Researcher: The target is the polyketide synthase phosphopantetheine-binding domain-containing protein from Streptomyces.

Target sequence: MTVDQAVLDWLNTDPDWDLPETTTDGPLAADVTAPSAATLASASQAEREEIMFEYARAEVARSVGLSPAALDTERTLVSVGVGSMLGCELQYRLRDALGVAPELKEILMAKDTHALAGMLLAQLGYGG

Starting minibinder: PSKEEIIEISLGSLDNKVPYAVIRAIWEYFMRNPEAAQEVARLIKKIAEENKEEEGEEAEAKKLFLRLFAKDLEKIVEEAERQ

Predicted starting complex, target first:
């Protein structure tokens, strides 16, 4: 069974489900700027790690309603408040901004914010 | 869709099999239908108990997702009861 197709069919035929109106992902109040491909390509590996860590910290903090400085980056993403819904939303934003994202299970099992940054770098081809 | 099907669809998020727009529609449905959220949360807990002996990385991911999903649904119910 193709889950994606069946779900799309349900959304189109079930009157109890409201489809989102034309999606306008307007600026969020706490927009986070992803590093560009050019910036990452010209950076050293140590610089890539720092740049991606700062981006990951900002995105996780936004997901749970904290400033980046307030986020405890040493805790698991789940323990700082990333649940199933916020995890899906985080994955979407990462994929939208960078073109890549970890699978949801990897986000929910990430040991800390550094692990998330490392997974993103690996998917962009800068892994170690 | 049945409650079991909604749970199965939501689990597809673990493997990128479900578009985010669909997941969001499911959550908006529960926000409008807290009785359904309560019933699905109860069903999720039953499924998790039935599978608690399953081992392996994939089984642990499913159990984690289900636990967090049920907690999200319970928050929806709690918010609705406060209003």
């Amino acid at each position: 069974m193709t889950v994606d197709q069946a779900v799309l069919d349900w959304l189109n035929t079930d009157p109890d489900w409201d489809l989102p109106e034309t999606t306008t992902d307007g600026p969020l109040a706490a927009d986070v700027t992803a590093p560009s491909a050019a910036t990452l390509a010209s950076a050293s590996q140590a610089e890539r790690e720092e740049i991606m860590f700062e981006y990951a910290r900002a995105e996780v903090a936004r997901s749970v309603g904290l400033s980046p400085a307030a986020l405890d980056t040493e805790r698991t993403l789940v323990s700082v408040g990333v649940g199933s819904m916020l995890g899906c939303e985080l994955q979407y934003r990462l994929r939208d901004a960078l073109g890549v994202a970890p699978e949801l299970k990897e986000i929910l099992m990430a040991k800390d914010t550094h692990a998330l940054a490392g997974m993103l770098l690996a998917q962009l081809g800068y892994g170690g | 869709p049945s409650k079991e099907e909604i749970i199965e669809i939501s689990l597809g998020s673990l493997d990128n099999k479900v578009p985010y727009a669909v997941i969001r529609a499911i959550w908006e449905y529960f926000m409008r239908n807290p009785e359904a959220a309560q019933e699905v949360a109860r069903l999720i807990k039953k499924i998790a108990e039935e599978n608690k002996e399953e081992e392996g990385e994939e089984a642990e991911a499913k159990k984690l997702f289900l636990r967090l999903f049920a907690k999200d649904l319970e928050k929806i119910v709690e918010e609705a009861e406060r209003q």

Modeller: All structures and binding outcomes here are computed predictions, not measurements.

Researcher: The first candidate changes binder Ile9 to Tyr in helix 1 and Asp72 to Trp in helix 4. What happens?

Modeller: Ile9 rests against target Val3 and Val7, while Asp72 hydrogen-bonds to the target backbone at Ser84 and Met85. The candidate ranks far worse than the starting design, our reference, and has no reliable pose. Tryptophan cannot accept hydrogen bonds as a carboxylate does, though either bulky replacement could be responsible.

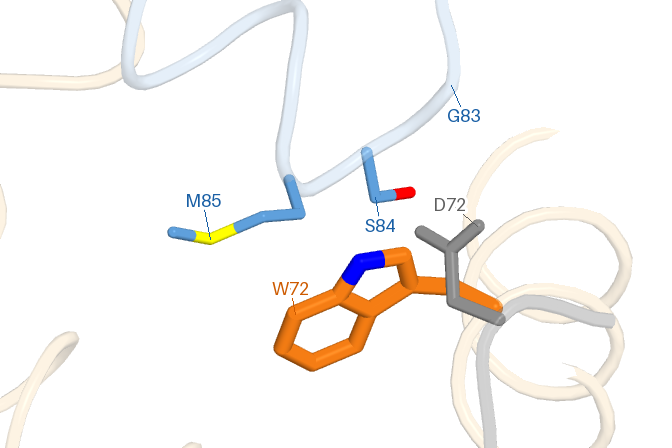
Asp72 to Trp, overlaid on the earlier pose, with the old side chain gray, the new one orange, and target Gly83, Ser84 and Met85 blue. These views use one predicted model apiece and draw its polar contacts as dashes; the text goes by what most predictions agree on, which may be fewer bonds.

Researcher: What about Leu14 to Ser, in binder helix 1?

Modeller: Leu14 lies against target Leu104 and Lys105. This mutation alone is predicted to weaken binding greatly. The binder can no longer be placed with confidence, probably because small, polar serine cannot replace leucine's hydrophobic packing.

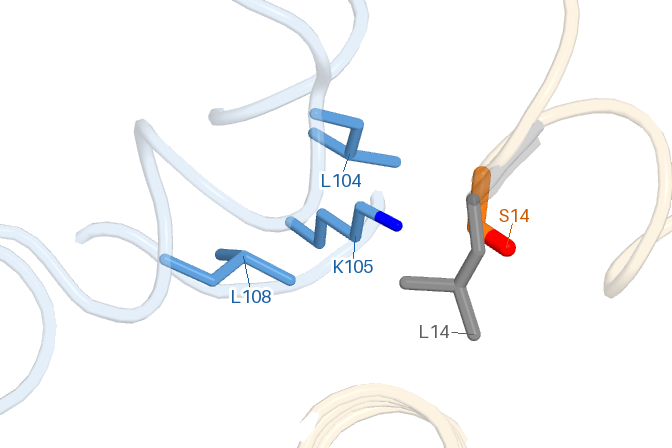
Leu14 to Ser, with target Leu104, Lys105 and Leu108.

Researcher: And Val22 to Phe, in helix 2?

Modeller: Binder Val22 touches target Val7 and Leu11. The ranking is about the same, so the reference stays. Phenylalanine keeps only the Leu11 contact, and its extra bulk seems to offer nothing.

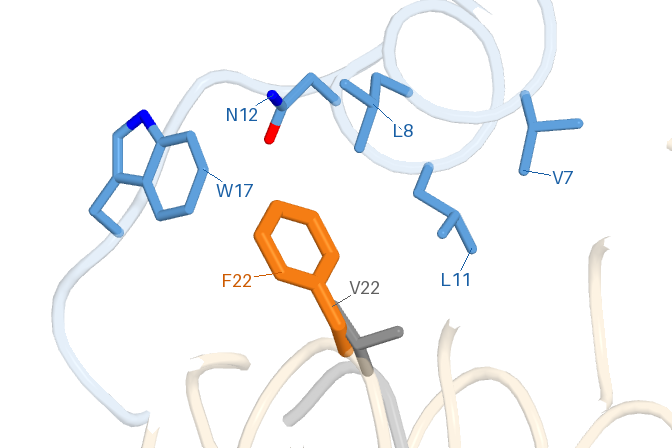
Val22 to Phe, with target Val7, Leu11 and Trp17.

Researcher: Suppose the binder takes Trp27 to Phe in helix 2 and Lys71 to Gln in helix 4.

Modeller: Trp27 meets target Met85, and Lys71 has no consistent partner. The pair ranks better and becomes the reference. Phe27 still meets Met85 and Gln71 makes no steady contact, so the contacts don't explain the gain or say which mutation matters.

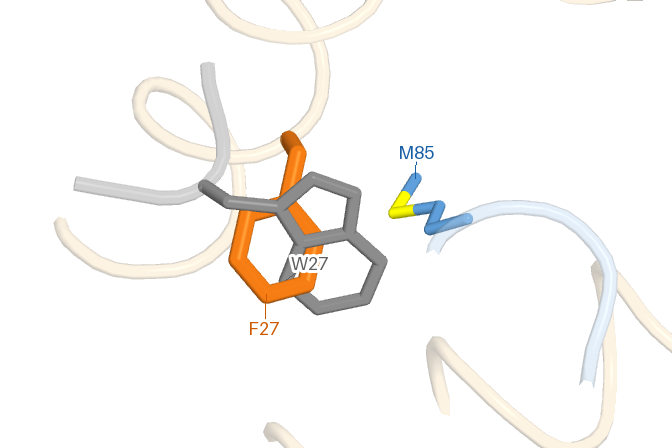
Trp27 to Phe, beside target Met85.

Researcher: How do Tyr20 to Pro and Phe69 to Met fare together?

Modeller: Binder Tyr20, in helix 2, covers target Cys88, Glu89 and Tyr92, while the backbone of Phe69, in helix 4, hydrogen-bonds to target Ser84. These mutations are expected to hurt badly. Pro20 reaches only Tyr92, and Met69 just grazes Ser84. Proline removes a broad ring and may also distort the helix, though its share of the loss is not isolated.

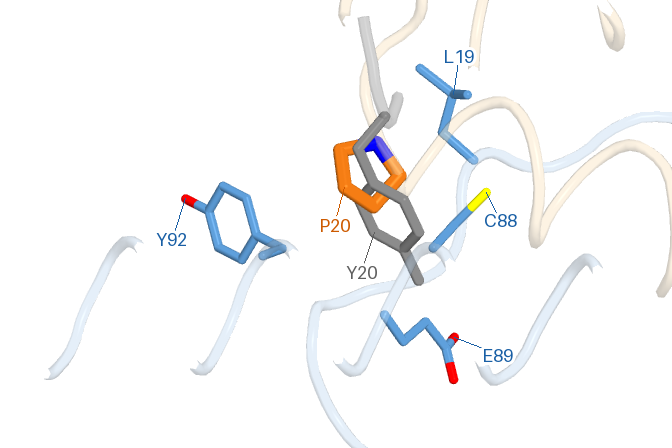
Tyr20 to Pro, with target Cys88, Glu89 and Tyr92.

Researcher: What does Glu74 to Met do in binder helix 4?

Modeller: Glu74 has no steady contact with the target. The mutation is predicted to improve binding and joins the reference. Met74 nestles against target Val7, Leu8 and Leu11, and the pose shifts, bringing binder Pro34 and Glu35 to target Met1 and binder Gln38 to the backbone of target Thr2. A flexible, nonpolar side chain likely suits that hydrophobic patch better than a charged one.

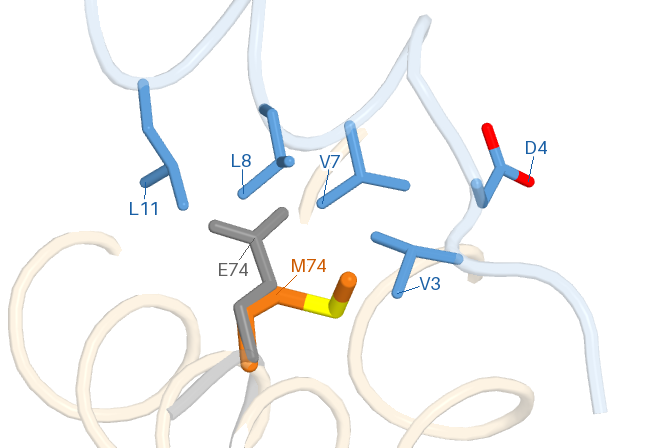
Glu74 to Met, with the old binder overlaid on the new pose near target Val7, Leu8 and Leu11.

Researcher: Next come Leu14 to Ile and, in helix 4, Leu68 to Phe.

Modeller: Binder Leu14 contacts target Leu104 and Lys105, sharing a backbone hydrogen bond with the latter. Leu68 sits among target Val78, Gly83, Ser84 and Leu108. This candidate ranks far worse. Ile14 loses steady contact, and Phe68 keeps only Val78 and Ser84. Both replacements are hydrophobic, which suggests that shape matters at one or both sites.

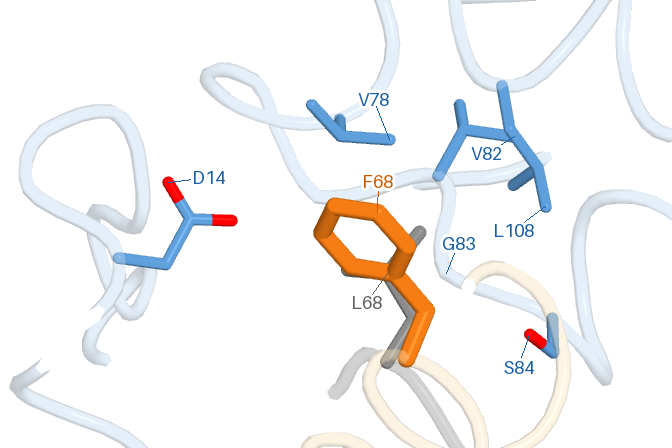
Leu68 to Phe, with target Val78, Gly83, Ser84 and Leu108.

Researcher: What of Phe65 to Leu with Glu81 to Asp, both in binder helix 4?

Modeller: Phe65 spans target Ser84, Leu104 and Leu108, and Glu81 touches target Val3. The pair is expected to reduce affinity sharply. Asp81 retains its partner, but Leu65 reaches only Leu108, making the missing aromatic ring the likelier cause.

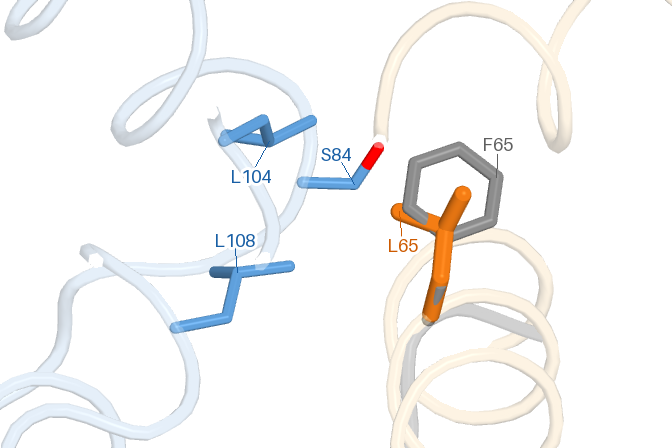
Phe65 to Leu, with target Ser84, Leu104 and Leu108.

Researcher: And Arg42 to Val in helix 3, plus Arg67 to Trp in helix 4?

Modeller: Binder Arg42 forms a salt bridge with target Asp4. Arg67 forms one with target Asp14 and also contacts Leu11 and Trp17. The candidate ranks worse. Val42 touches target Asp4 and Val7, and Trp67 lies against target Trp10, Leu11 and Trp17, but that packing apparently cannot make up for the lost charge pairing.

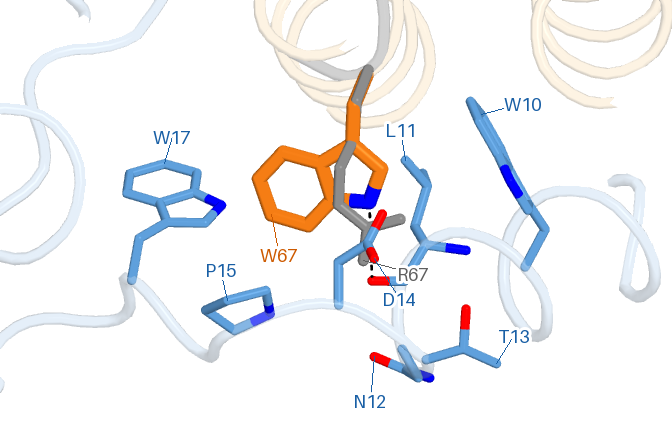
Arg67 to Trp, with target Trp10, Leu11, Asp14 and Trp17.

Researcher: How about Tyr20 to Arg, with Glu78 to Leu in helix 4?

Modeller: Binder Tyr20 lies across target Met85, Cys88, Glu89 and Tyr92, and Glu78 meets target Val3 and Leu8. The combination is predicted to impair binding severely. Leu78 keeps the same partners. Arg20 forms a salt bridge with Glu89 but leaves Met85 and Cys88, suggesting that a charge pair is a poor substitute for the ring's coverage.

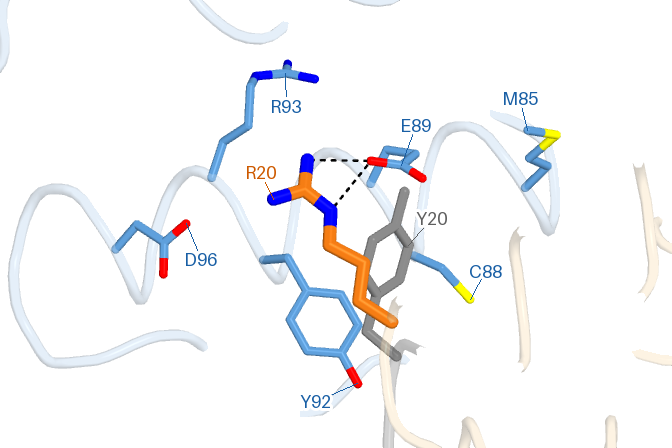
Tyr20 to Arg, with target Met85, Cys88, Glu89 and Tyr92.

Researcher: Take Gln38 to Leu in helix 3 and Lys63 to Arg in helix 4.

Modeller: Binder Gln38 hydrogen-bonds to the target backbone at Thr2 and Asp4, while Lys63 has no regular partner. These mutations are expected to hurt. Leu38 merely rests against Asp4, and Arg63 brushes target Trp17. The likely cost is the glutamine amide, whose hydrogen bonds leucine cannot make.

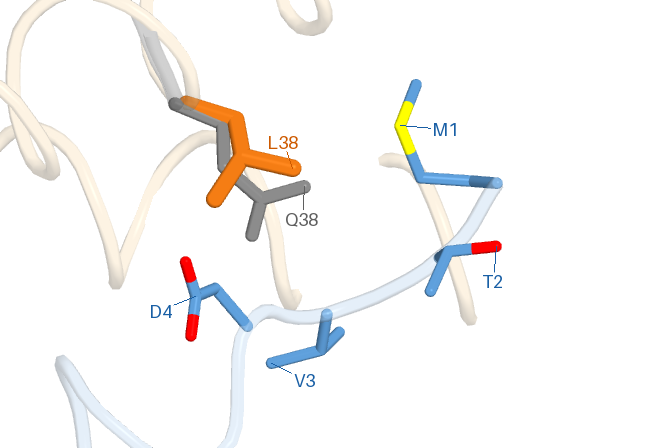
Gln38 to Leu, with target Met1, Thr2, Val3 and Asp4.

Researcher: What if Leu14 to Val accompanies Phe65 to Leu?

Modeller: Both binder residues touch target Leu104, with Leu14 also reaching Lys105 and Phe65 reaching Ser84 and Leu108. The candidate ranks far worse, and no dependable pose emerges. Shrinking both side chains plausibly leaves this patch underfilled.

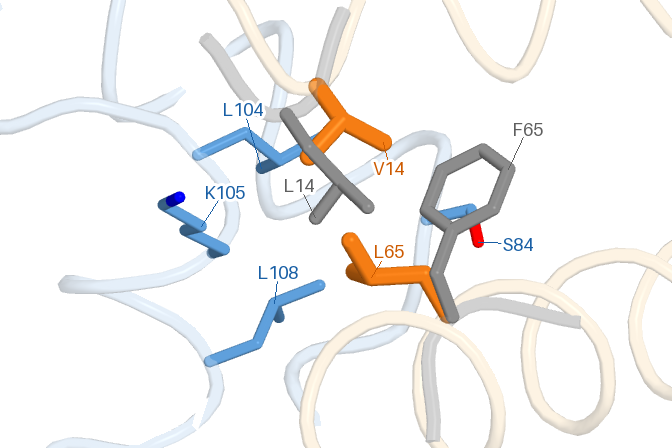
Leu14 to Val and Phe65 to Leu, with target Ser84, Leu104, Lys105 and Leu108.

Researcher: And Ile44 to Ala in helix 3, with Arg67 to Met?

Modeller: Binder Ile44 only skims target Trp10, whereas Arg67 pairs with target Asp14 and hydrogen-bonds to the backbone of Leu11. The mutations are predicted to weaken binding. Neither new residue holds a contact, and the pose shifts, breaking helix 3 contacts with target Met1 and Thr2. Arg67 may help set the binder's orientation.

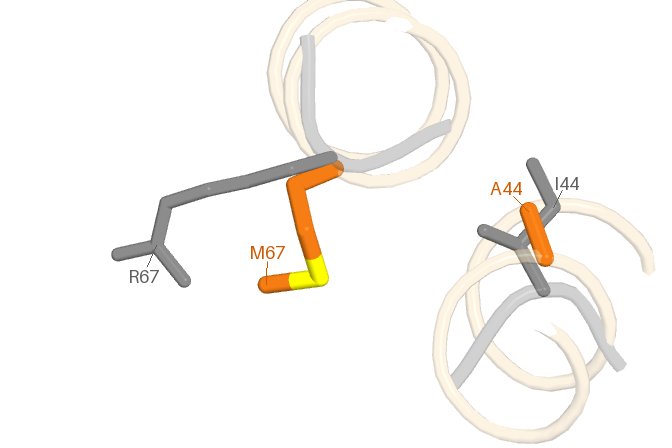
Arg67 to Met and Ile44 to Ala, with the old binder overlaid on the new pose and no target residue close enough to draw.

Researcher: What comes of Asp15 to Phe in helix 1, with Phe69 to Tyr?

Modeller: Binder Asp15 has marginal contact with target Glu103, as Phe69 does with target Ser84. Predicted binding is essentially unchanged, and neither mutation is kept. Phe15 finds no partner. Tyr69 gains a backbone hydrogen bond to Ser84, but binder Asp72 loses its bond to that serine, so gains and losses may cancel.

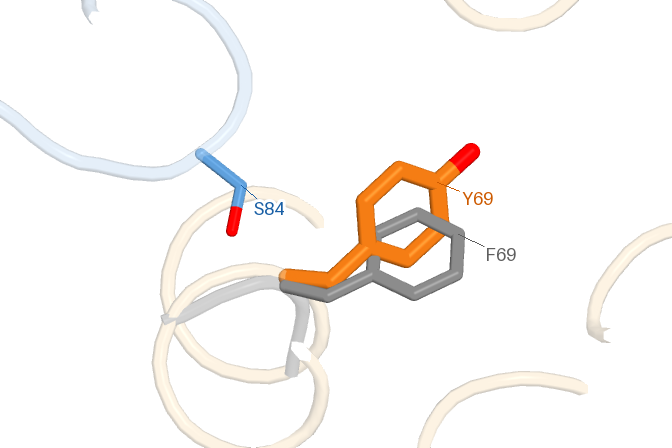
Phe69 to Tyr, beside target Ser84.

Researcher: How does Ala48 to Ile do, in binder helix 3?

Modeller: Ala48 sits against target Trp10. The candidate ranks about level with the reference, which stays. Ile48 touches the same tryptophan, so there seems to be room for more bulk but no reward for it.

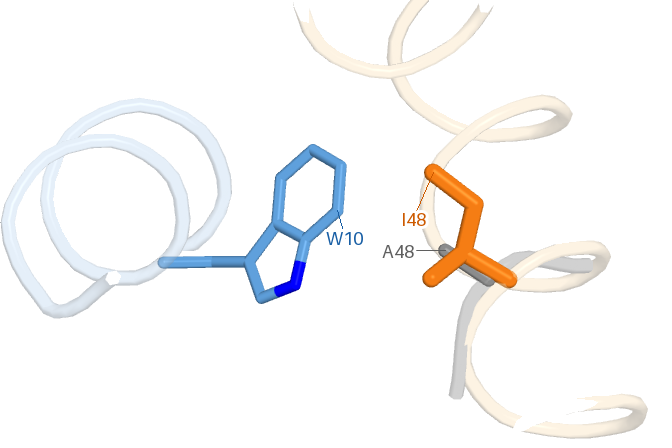
Ala48 to Ile, beside target Trp10.

Researcher: What about Leu14 to Gln alongside Phe65 to Leu?

Modeller: Binder Leu14 holds target Leu104 and Lys105, and Phe65 covers target Ser84, Leu104 and Leu108. The pair is expected to reduce affinity. Gln14 only grazes target Glu103, and Leu65 meets Lys105 and Leu108, so neither covers Leu104. The drop is milder than in the other Leu65 candidates, perhaps cushioned by a new salt bridge between binder Lys3 and target Asp96.

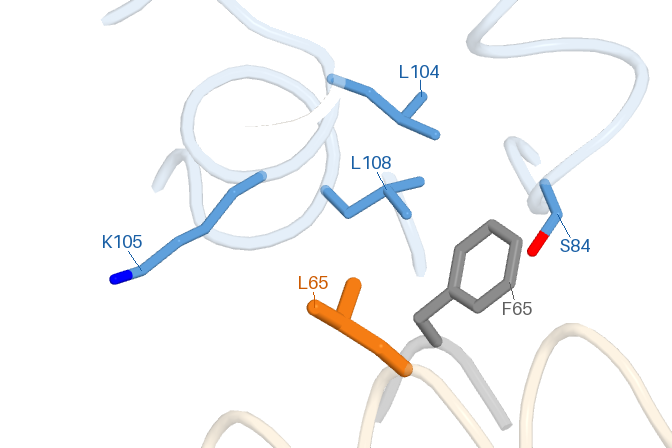
Phe65 to Leu, with target Ser84, Leu104, Lys105 and Leu108.

Researcher: Consider Ile76 to Met and Glu81 to Ala, both in binder helix 4.

Modeller: Ile76 lacks a steady partner, and Glu81 rests on target Val3. This candidate ranks better and becomes the reference. Met76 lightly touches target Met85, Ala81 skims target Met1 and Val3, and binder Phe27 gains contact with target Ser84. Such small changes don't clearly explain the gain, and neither mutation can be credited alone.

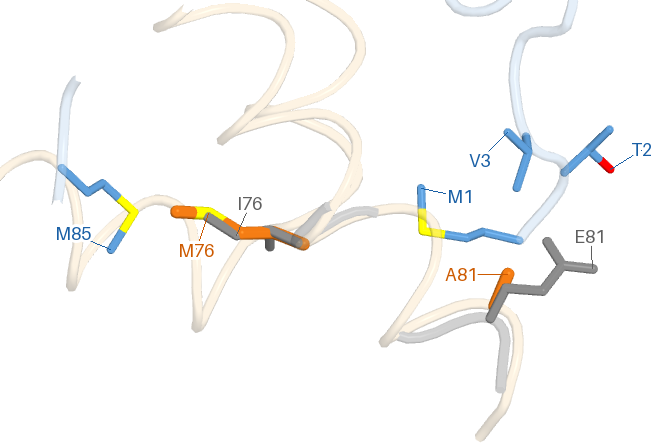
Ile76 to Met and Glu81 to Ala, with target Met1, Val3 and Met85.

Researcher: And Ile23 to Glu in helix 2, with Lys45 to Ile in helix 3?

Modeller: Binder Ile23 touches target Cys88, and Lys45 stretches along target Ala6, Val7 and Trp10. The mutations are predicted to impair binding. Glu23 stays on Cys88, while Ile45 loses Ala6. Placing a charge at a nonpolar contact may be costly, as may the shorter reach of isoleucine.

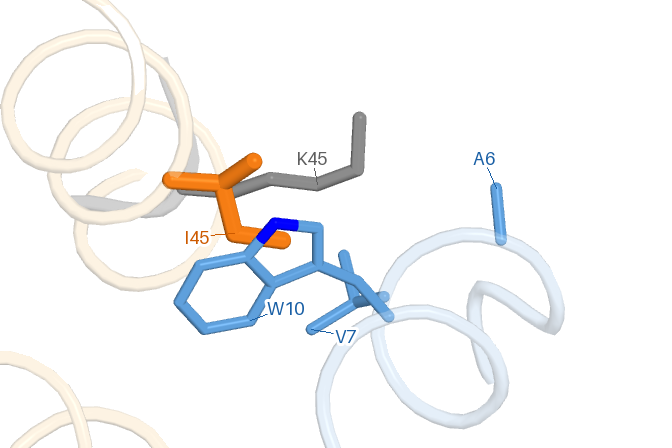
Lys45 to Ile, with target Ala6, Val7 and Trp10.

Researcher: What about Glu5 to Ala in helix 1 and Glu35 to Asp in helix 3?

Modeller: Binder Glu5 has no lasting contact, and Glu35 lies against target Met1. The ranking hardly moves, so the reference stands. Ala5 remains unengaged and Asp35 just brushes Met1, suggesting that both positions are peripheral.

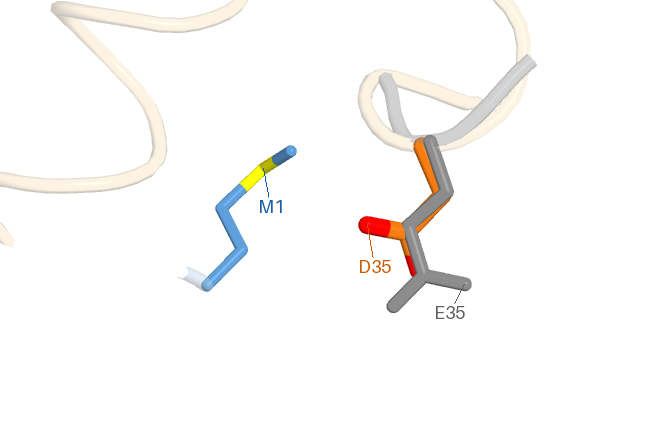
Glu35 to Asp, beside target Met1.

Researcher: Which design is best overall?

Modeller: The one carrying Trp27 to Phe, Lys71 to Gln, Glu74 to Met, Ile76 to Met and Glu81 to Ala. It ranks far better than the start, and its interface is predicted with confidence.

Final sequence: PSKEEIIEISLGSLDNKVPYAVIRAIFEYFMRNPEAAQEVARLIKKIAEENKEEEGEEAEAKKLFLRLFAQDLMKMVEEAARQ

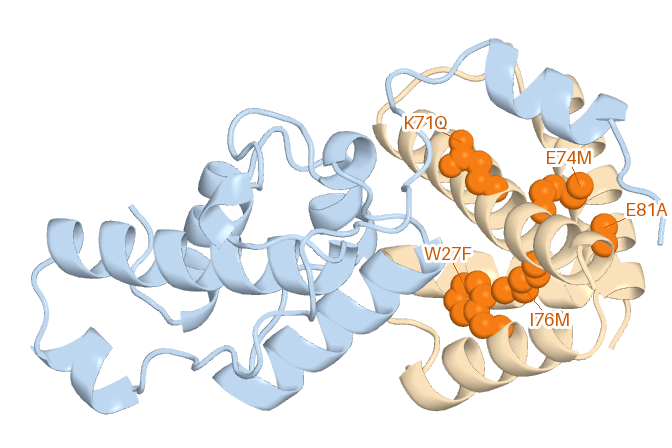
The final complex, with the target pale blue, the binder pale orange and side chains that differ from the start as orange spheres.

Researcher: So what does this target want from a binder?

Modeller: The predictions favor well-fitted hydrophobic packing: binder Leu14 and Phe65, probably with Leu68, around target Leu104 and Leu108, and the Tyr20 ring across target Cys88, Glu89 and Tyr92. Binder Met74, against target Val7, Leu8 and Leu11, gives the only gain traced to a single mutation.

They also favor specific polar partners, although that evidence comes from paired mutations. Binder Arg42 and Arg67 pair with target Asp4 and Asp14, while binder Gln38 and Asp72 hydrogen-bond to the target backbone.

The predictions argue against shrinking or reshaping the hydrophobic anchors, putting proline or arginine at binder position 20, and trading those polar partners for nonpolar side chains. Extra bulk on an existing contact, as at binder positions 22 and 48, brings no predicted benefit.